Mutating a minibinder against a bacterial PaaI family thioesterase

The binder covered a surface of the thioesterase where an alanine-rich helical face lay beside the edge of a β-strand. The binder, a protein of 92 residues, set two helices against that face and paired a strand of its own with the edge. All structures and changes in binding described here were computed, not measured.

Target sequence: MCTVGGALHGGALMSLADAAGAACAYLNLPPGGSTSTIESKTNFFRAVRGGTVHATSRPLHVGRTLVVVQTDLHDDEHRLVAQTTQTQAVRPPS

Starting binder sequence: GEAYRALIDRVPVEFLERFVESAKEYMEENGDADEESYELIEEAAKKLMEKIIEAVAERQEIEEEEDGDGDGFDPEEAADTTLQVELEIDNQ

Backbone model:
Amino acid sequence: MCTVGGALHGGALMSLADAAGAACAYLNLPPGGSTSTIESKTNFFRAVRGGTVHATSRPLHVGRTLVVVQTDLHDDEHRLVAQTTQTQAVRPPS
Amino acid sequence: GEAYRALIDRVPVEFLERFVESAKEYMEENGDADEESYELIEEAAKKLMEKIIEAVAERQEIEEEEDGDGDGFDPEEAADTTLQVELEIDNQ
């Protein structure tokens, strides 16, 4: 029993960061392109017990074959609660 | 255009499925699967979908204006899109 109530939804936070980062990568491609995750690493810094989670995803690198995206999650006190960095392989439109 | 509509239709579904599947697997493996957690996942997926659609629509409007203006075009700005999503976690 390593986590008590307050760490509820750690998986939801990770999944949110992963989805937001992938979406950000996708939005930085030409229309019709797609991506797939080559690598993803998430650091968890603080549990979220309530309020609003603010996810900000931005590209760190946009290339022809790779996009690197970082997603920061903050709570309402502007504290960093989690951070994900993803490398996305670029797949051109069919 | 049509290319942007196809992008919108594909992206929300793909990301919804990935988000929901990953979160469900995590909760089931850790014994946290309950109705409140599923509701949070579904709400998060809906808000993420809405933000993606908004971002795509805004990106399309920016590209049209830059085409009309000509010399103000900055490839770095046109290529870099930041996505911001806010999700309420109602855990009183």
């Amino acid at each position: 029993m390593c986590t008590v109530g307050g760490a509820l939804h750690g998986g939801a936070l990770m999944s949110l960061a992963d989805a937001a980062g992938a979406a950000c990568a996708y939005l930085n491609l030409p229309p019709g392109g797609s991506t797939s995750t080559i690598e993803s690493k998430t650091n968890f810094f603080r549990a979220v017990r309530g309020g609003t989670v603010h996810a900000t995803s931005r590209p760190l690198h946009v290339g022809r074959t790779l996009v690197v995206v970082q997603t920061d999650l903050h709570d309402d006190e502007h504290r960093l609660v989690a951070q994900t960095t993803q490398t996305q392989a670029v797949r051109p439109p069919s | 255009g049509e290319a942007y509509r196809a992008l919108i239709d594909r992206v929300p579904v793909e990301f919804l499925e990935r988000f929901v599947e990953s979160a469900k697997e995590y909760m089931e493996e850790n014994g946290d699967a309950d109705e409140e957690s599923y509701e949070l996942i579904e709400e998060a997926a809906k808000k993420l979908m809405e933000k993606i659609i908004e971002a795509v629509a805004e990106r399309q409007e920016i590209e049209e204006e830059e085409d009309g203006d000509g010399d103000g075009f900055d490839p770095e700005e046109a290529a870099d899109t930041t996505l911001q999503v806010e999700l309420e976690i109602d855990n009183q």

Each trial mutated the working design, meaning the best binder found up to that point.

1. S22L replaced a serine in the binder's first helix that only grazed target S15. The variant was predicted to perform on par with the working design and was not kept. No reliable pose emerged to show what the leucine touched.

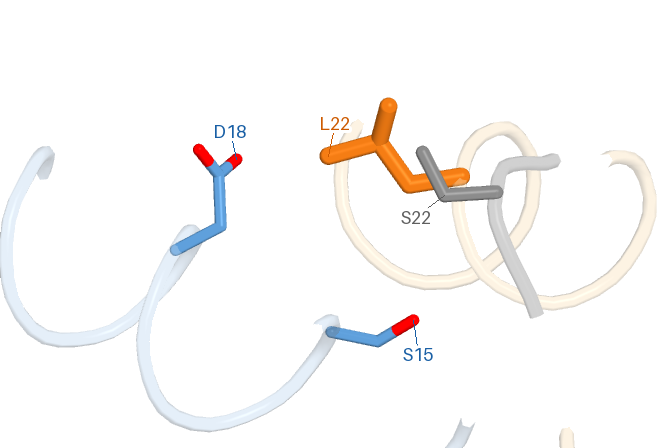
S22L near target S15 and D18, with the old side chain gray, the new one orange and the target's residues blue. Here and below, any dashes link polar atoms that lie close in one sampled model; a bond that most other predictions lack is treated as absent in the text.

2. L83N changed a strand leucine that packed against target A20, A23 and C24 and shared a backbone hydrogen bond with S57. The model expected diminished binding, and the complex could not be placed with confidence. A polar amide was probably a poor partner for this nonpolar patch.

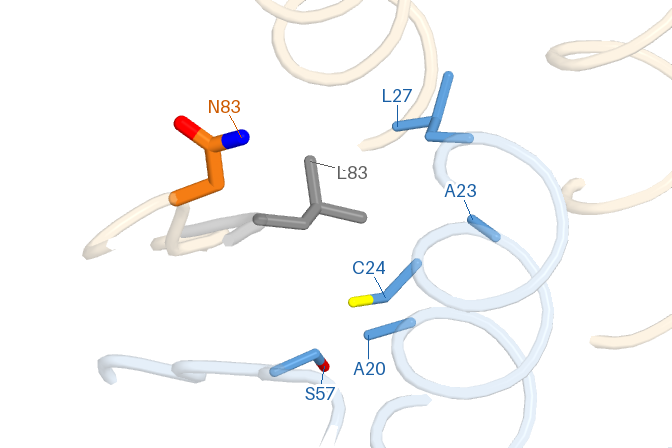
L83N laid onto the earlier pose, with target A20, A23, C24, L27 and S57.

3. F19I/A23Y/L87Q altered three binder residues: F19 lay on target S15, L16 and A19, A23 brushed S15, and L87 touched L16 while pairing with the V53 backbone. Together the mutations decreased predicted affinity and left the pose uncertain. Weaker nonpolar cover over target L16 was a plausible cause, but no mutation was isolated.

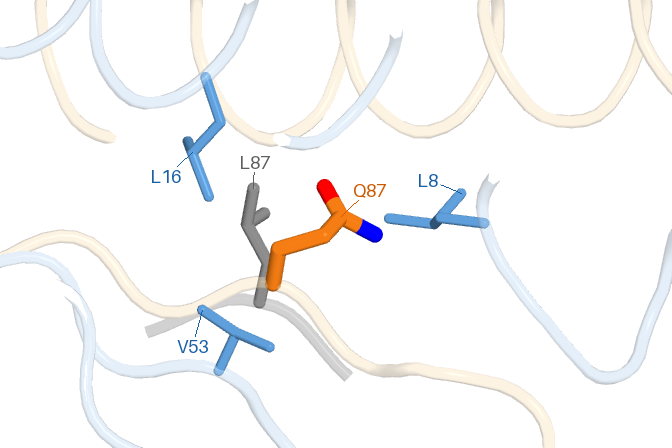
L87Q with target L8, L16 and V53.

4. R10S/I52R/V85F replaced R10, which skimmed target Y26 and G32, I52, which rested on target A23, and V85, which paired with the A55 backbone. The variant was computed to perform worse than the working design, with no dependable pose. Charge on the nonpolar face or crowding beside the strand could each have contributed.

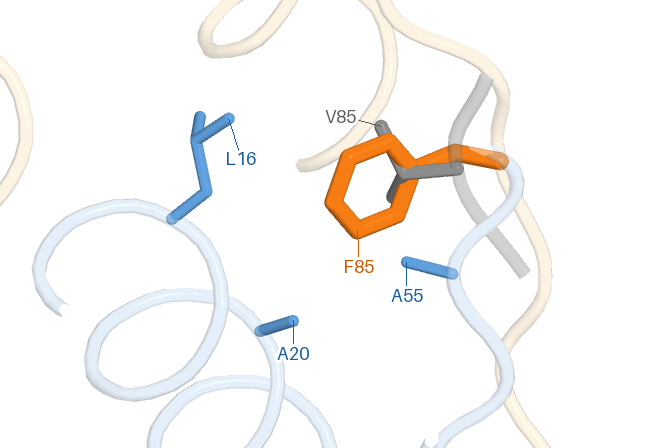
V85F with target L16, A20 and A55.

5. R10F/L48M/I89P again changed the peripheral R10, along with L48, which covered target A19 and A20, and I89, which touched H9, G50 and V53 and hydrogen-bonded to the G51 backbone. Binding was expected to weaken, and the pose was unresolved. Proline lacks a backbone NH and might have disturbed the pairing, although the other mutations could not be excluded.

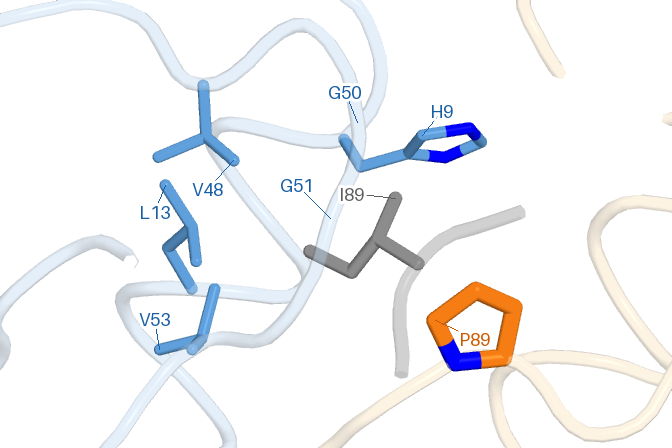
I89P laid onto the earlier pose, with target H9, V48, G50, G51 and V53.

6. L48A shortened the second-helix leucine over target A19 and A20. Predicted affinity was essentially unchanged, and the leucine was retained. The alanine only grazed target L16, and the pose shifted: binder I52 moved from target A23 to A19 and D90 gained a backbone bond to M1, while F15 lost target Y26 and R59 lost its bond to L27. Gains and losses may have cancelled.

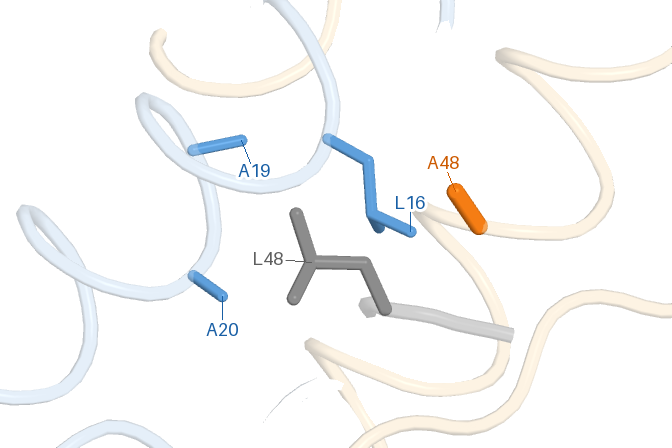
L48A with target L16, A19 and A20.

7. Q84I replaced a strand glutamine lying against target T56. In the prediction, the variant matched the working design and was set aside. Without a trustworthy pose, there was no sign that isoleucine offered anything extra.

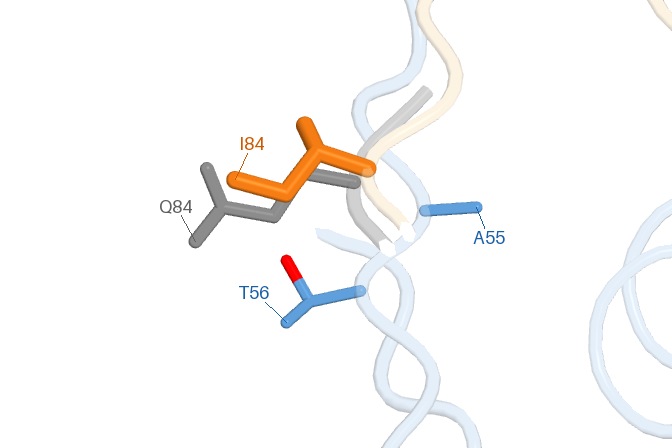
Q84I with target A55 and T56.

8. T81I changed a loop threonine that packed on target L27 and hydrogen-bonded through its backbone to N28. The model expected improved binding, and this became the working design. Isoleucine made the same contacts. It kept threonine's β-branched shape while exchanging the hydroxyl for hydrocarbon, which probably suited the neighbouring leucine.

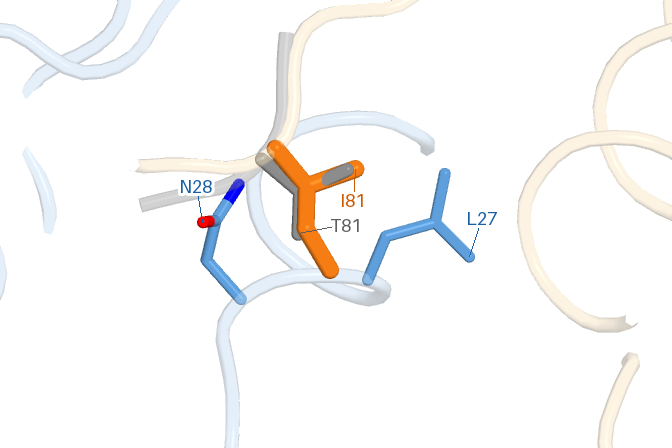
T81I with target L27 and N28.

9. R10Y/L40V/E86A altered R10, now at the fringe of target Y26 and P31, L40, which contacted H9 and A12, and E86, which lay on T52 and H54. The combination lowered predicted affinity and gave no credible pose. Shortening two contacting side chains may have cost packing, but their effects could not be separated.

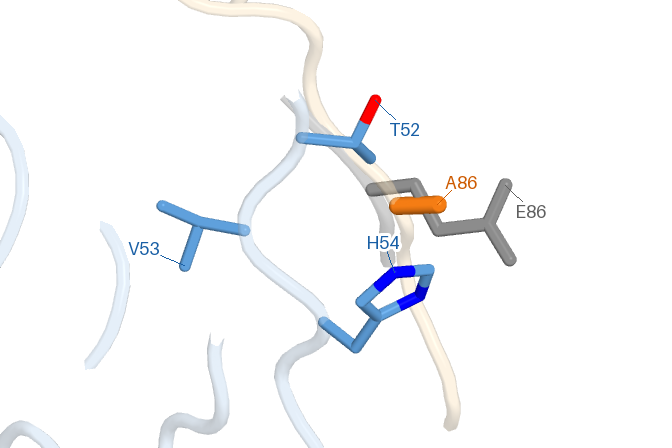
E86A with target T52, V53 and H54.

10. S22G removed the side chain of a serine that by now had no steady contact with the target. The variant was predicted to do about as well as the working design and was not adopted. Glycine barely reached target S15. With leucine also neutral, this position appeared to contribute little.

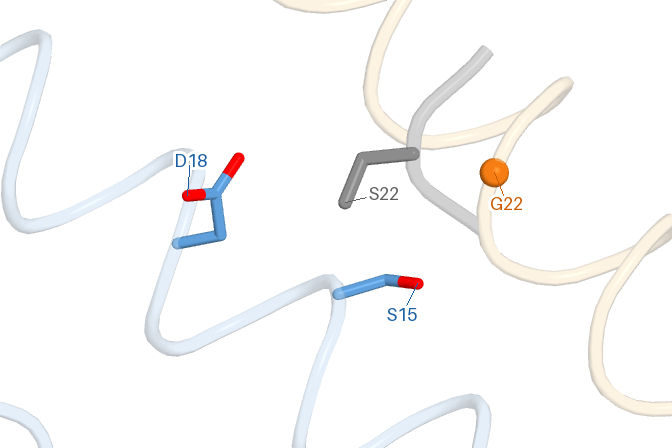
S22G with target S15 and D18.

11. I81L exchanged the isoleucine against target L27, backbone-bonded to N28, for its isomer. The model expected diminished binding. Yet leucine kept both interactions and added packing on N28, and binder L7 reached target Y26. The contacts did not explain the loss, though β-branching may have helped set the loop's shape.

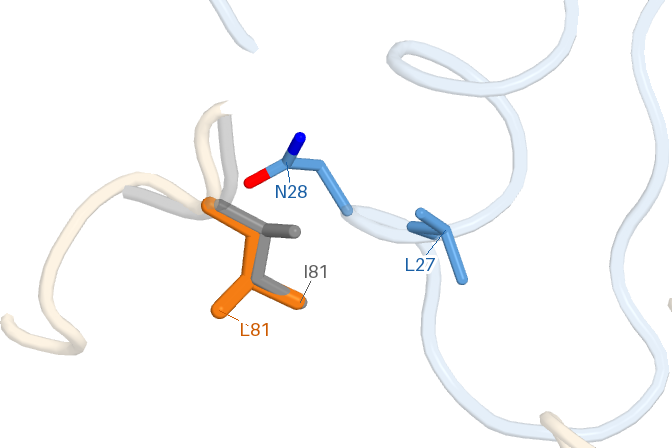
I81L with target L27 and N28.

12. M27Y replaced a first-helix methionine that packed against target G11. The mutation increased predicted affinity and was carried forward. The tyrosine only lightly touched target L8 and A12, and binder Y26 lost its contact with M14, so the contacts gave no clear reason for the gain.

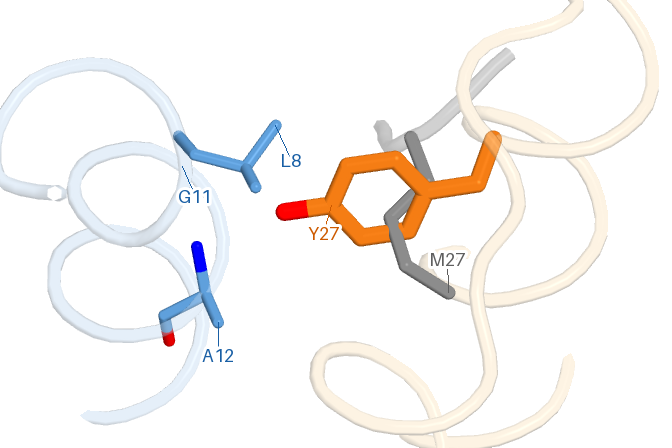
M27Y with target L8, G11 and A12, the old binder laid onto the new pose.

13. I89L changed the loop residue beyond the binder's strand, which then touched target G50 and paired with the G51 backbone. Predicted performance was level with the working design, so isoleucine stayed. Leucine preserved those interactions and also reached H9, V48 and V53, but broader contact alone evidently brought no advantage.

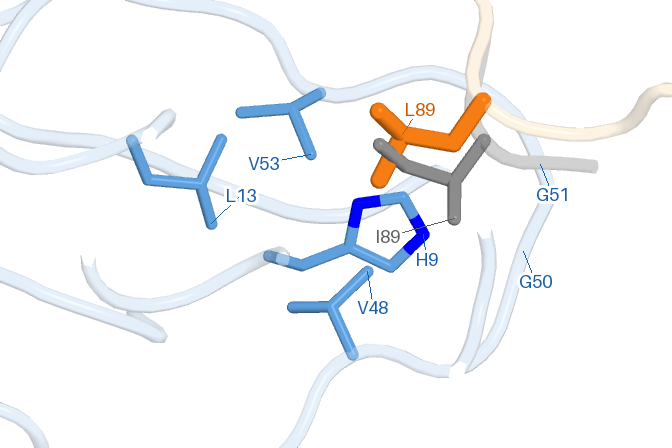
I89L with target H9, V48, G50, G51 and V53.

14. V85T/E86S/I89L combined that mutation with changes to V85, paired with the target A55 backbone, and E86, packed on H54. The model expected improved binding, and all three entered the working design. T85 kept the pairing and touched target L16, S86 made only glancing contacts, and L89 added H9 and V48. Binder Y26 gained packing on L8 and H9 and a hydrogen bond to the L8 backbone, while F19 and L48 lost target A19. Since I89L alone had been neutral, the gain probably needed at least one strand mutation.

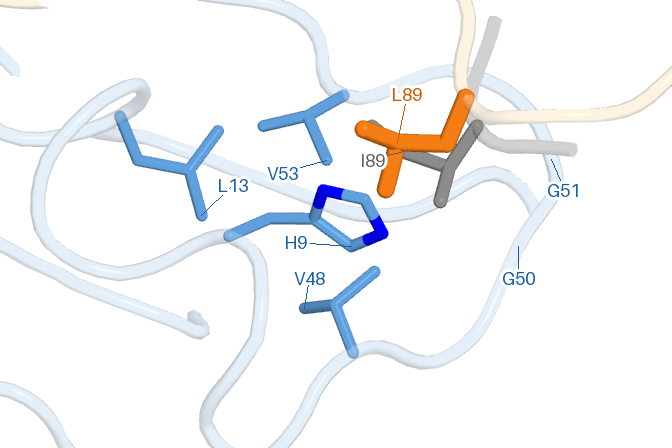
I89L in the triple variant, with target H9, V48, G50, G51 and V53.

15. A23V enlarged a first-helix alanine that packed on target A12 and hydrogen-bonded through its backbone to S15. Computed affinity stayed about the same, and the mutation was dropped. Valine kept the packing but not the bond. Elsewhere, binder R10 and P12 engaged target Y26 as V11 left it, and other contacts traded similarly, suggesting rearrangement without net benefit.

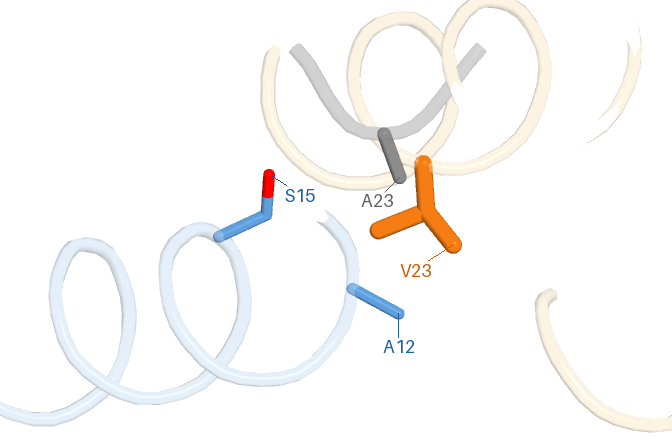
A23V with target A12 and S15.

16. L87F replaced a strand leucine that by then packed on target L13, still paired with the V53 backbone. The variant was predicted to outperform the working design and took its place. Phenylalanine kept the pairing and lay against target A12 and L16. Binder L48, L83 and S86 gained packing on A19, C24 and H54 respectively, while T85 lost L16. The larger ring probably filled the space between the target's helix and strand more fully.

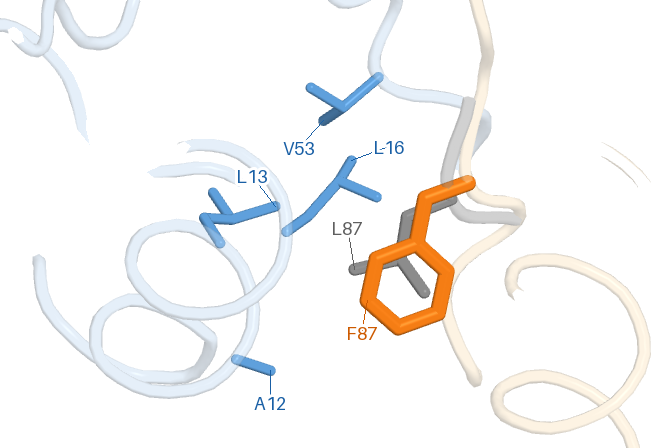
L87F with target A12, L13, L16 and V53.

17. N30S changed a first-helix asparagine with no stable target contact. The model expected unaltered binding, and the asparagine remained. Serine made no lasting contact either, consistent with a position outside the interface.

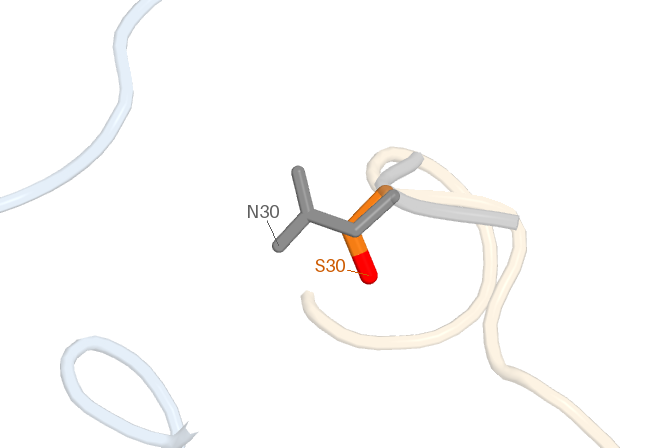
N30S, with no target residue close enough to be drawn.

18. L83N was tried again, with the leucine now packed on target A20, A23, C24 and L27 and backbone-bonded to S57. The mutation sharply decreased predicted affinity, and no convincing pose remained. As in trial 2, the likely cost was placing an amide on a patch that offered it few hydrogen-bonding partners.

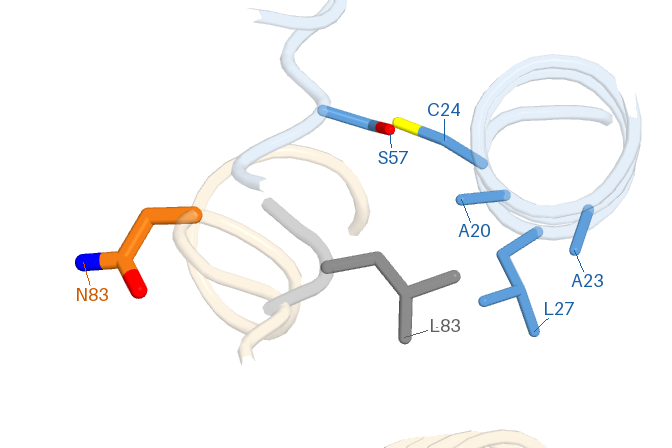
L83N laid onto the preceding pose, with target A20, A23, C24, L27 and S57.

The best design was that of trial 16, carrying M27Y/T81I/V85T/E86S/L87F/I89L. It was predicted to bind far better than the start, with a confidently modelled interface.

Final binder sequence: GEAYRALIDRVPVEFLERFVESAKEYYEENGDADEESYELIEEAAKKLMEKIIEAVAERQEIEEEEDGDGDGFDPEEAADITLQTSFELDNQ

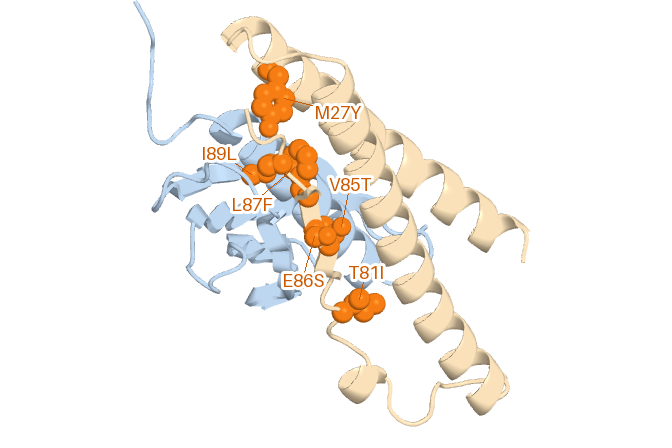
The final complex, with the target pale blue, the binder pale orange and the side chains that differ from the start as orange spheres.

The predictions favored a binder that paired with the target's strand edge while covering the adjacent helical face with nonpolar side chains. Binder positions 83, 85, 87 and 89 supplied backbone bonds to target S57, A55, V53 and G51. Leucine was preferred to asparagine at 83, phenylalanine to leucine at 87, and isoleucine to both threonine and leucine at 81. T85, S86 and L89 were favored only as a group.

From the binder's helices, F15, F19, L48 and I52 covered the target's nonpolar face, though 48 tolerated alanine with a shift in pose. Tyrosine was favored at 27 and in the final model hydrogen-bonded to target H9. Binder Y26 bonded to the backbone of target A7, L8 and G10, and R59 to that of L27 and L29, though neither was tested by mutation. Changes at 22, 30 and 84 offered no predicted benefit. The clearest thing to avoid was a polar side chain at 83. Arginine at 52, glutamine at 87 and proline at 89 were also suspect, but each had been tried only alongside other mutations.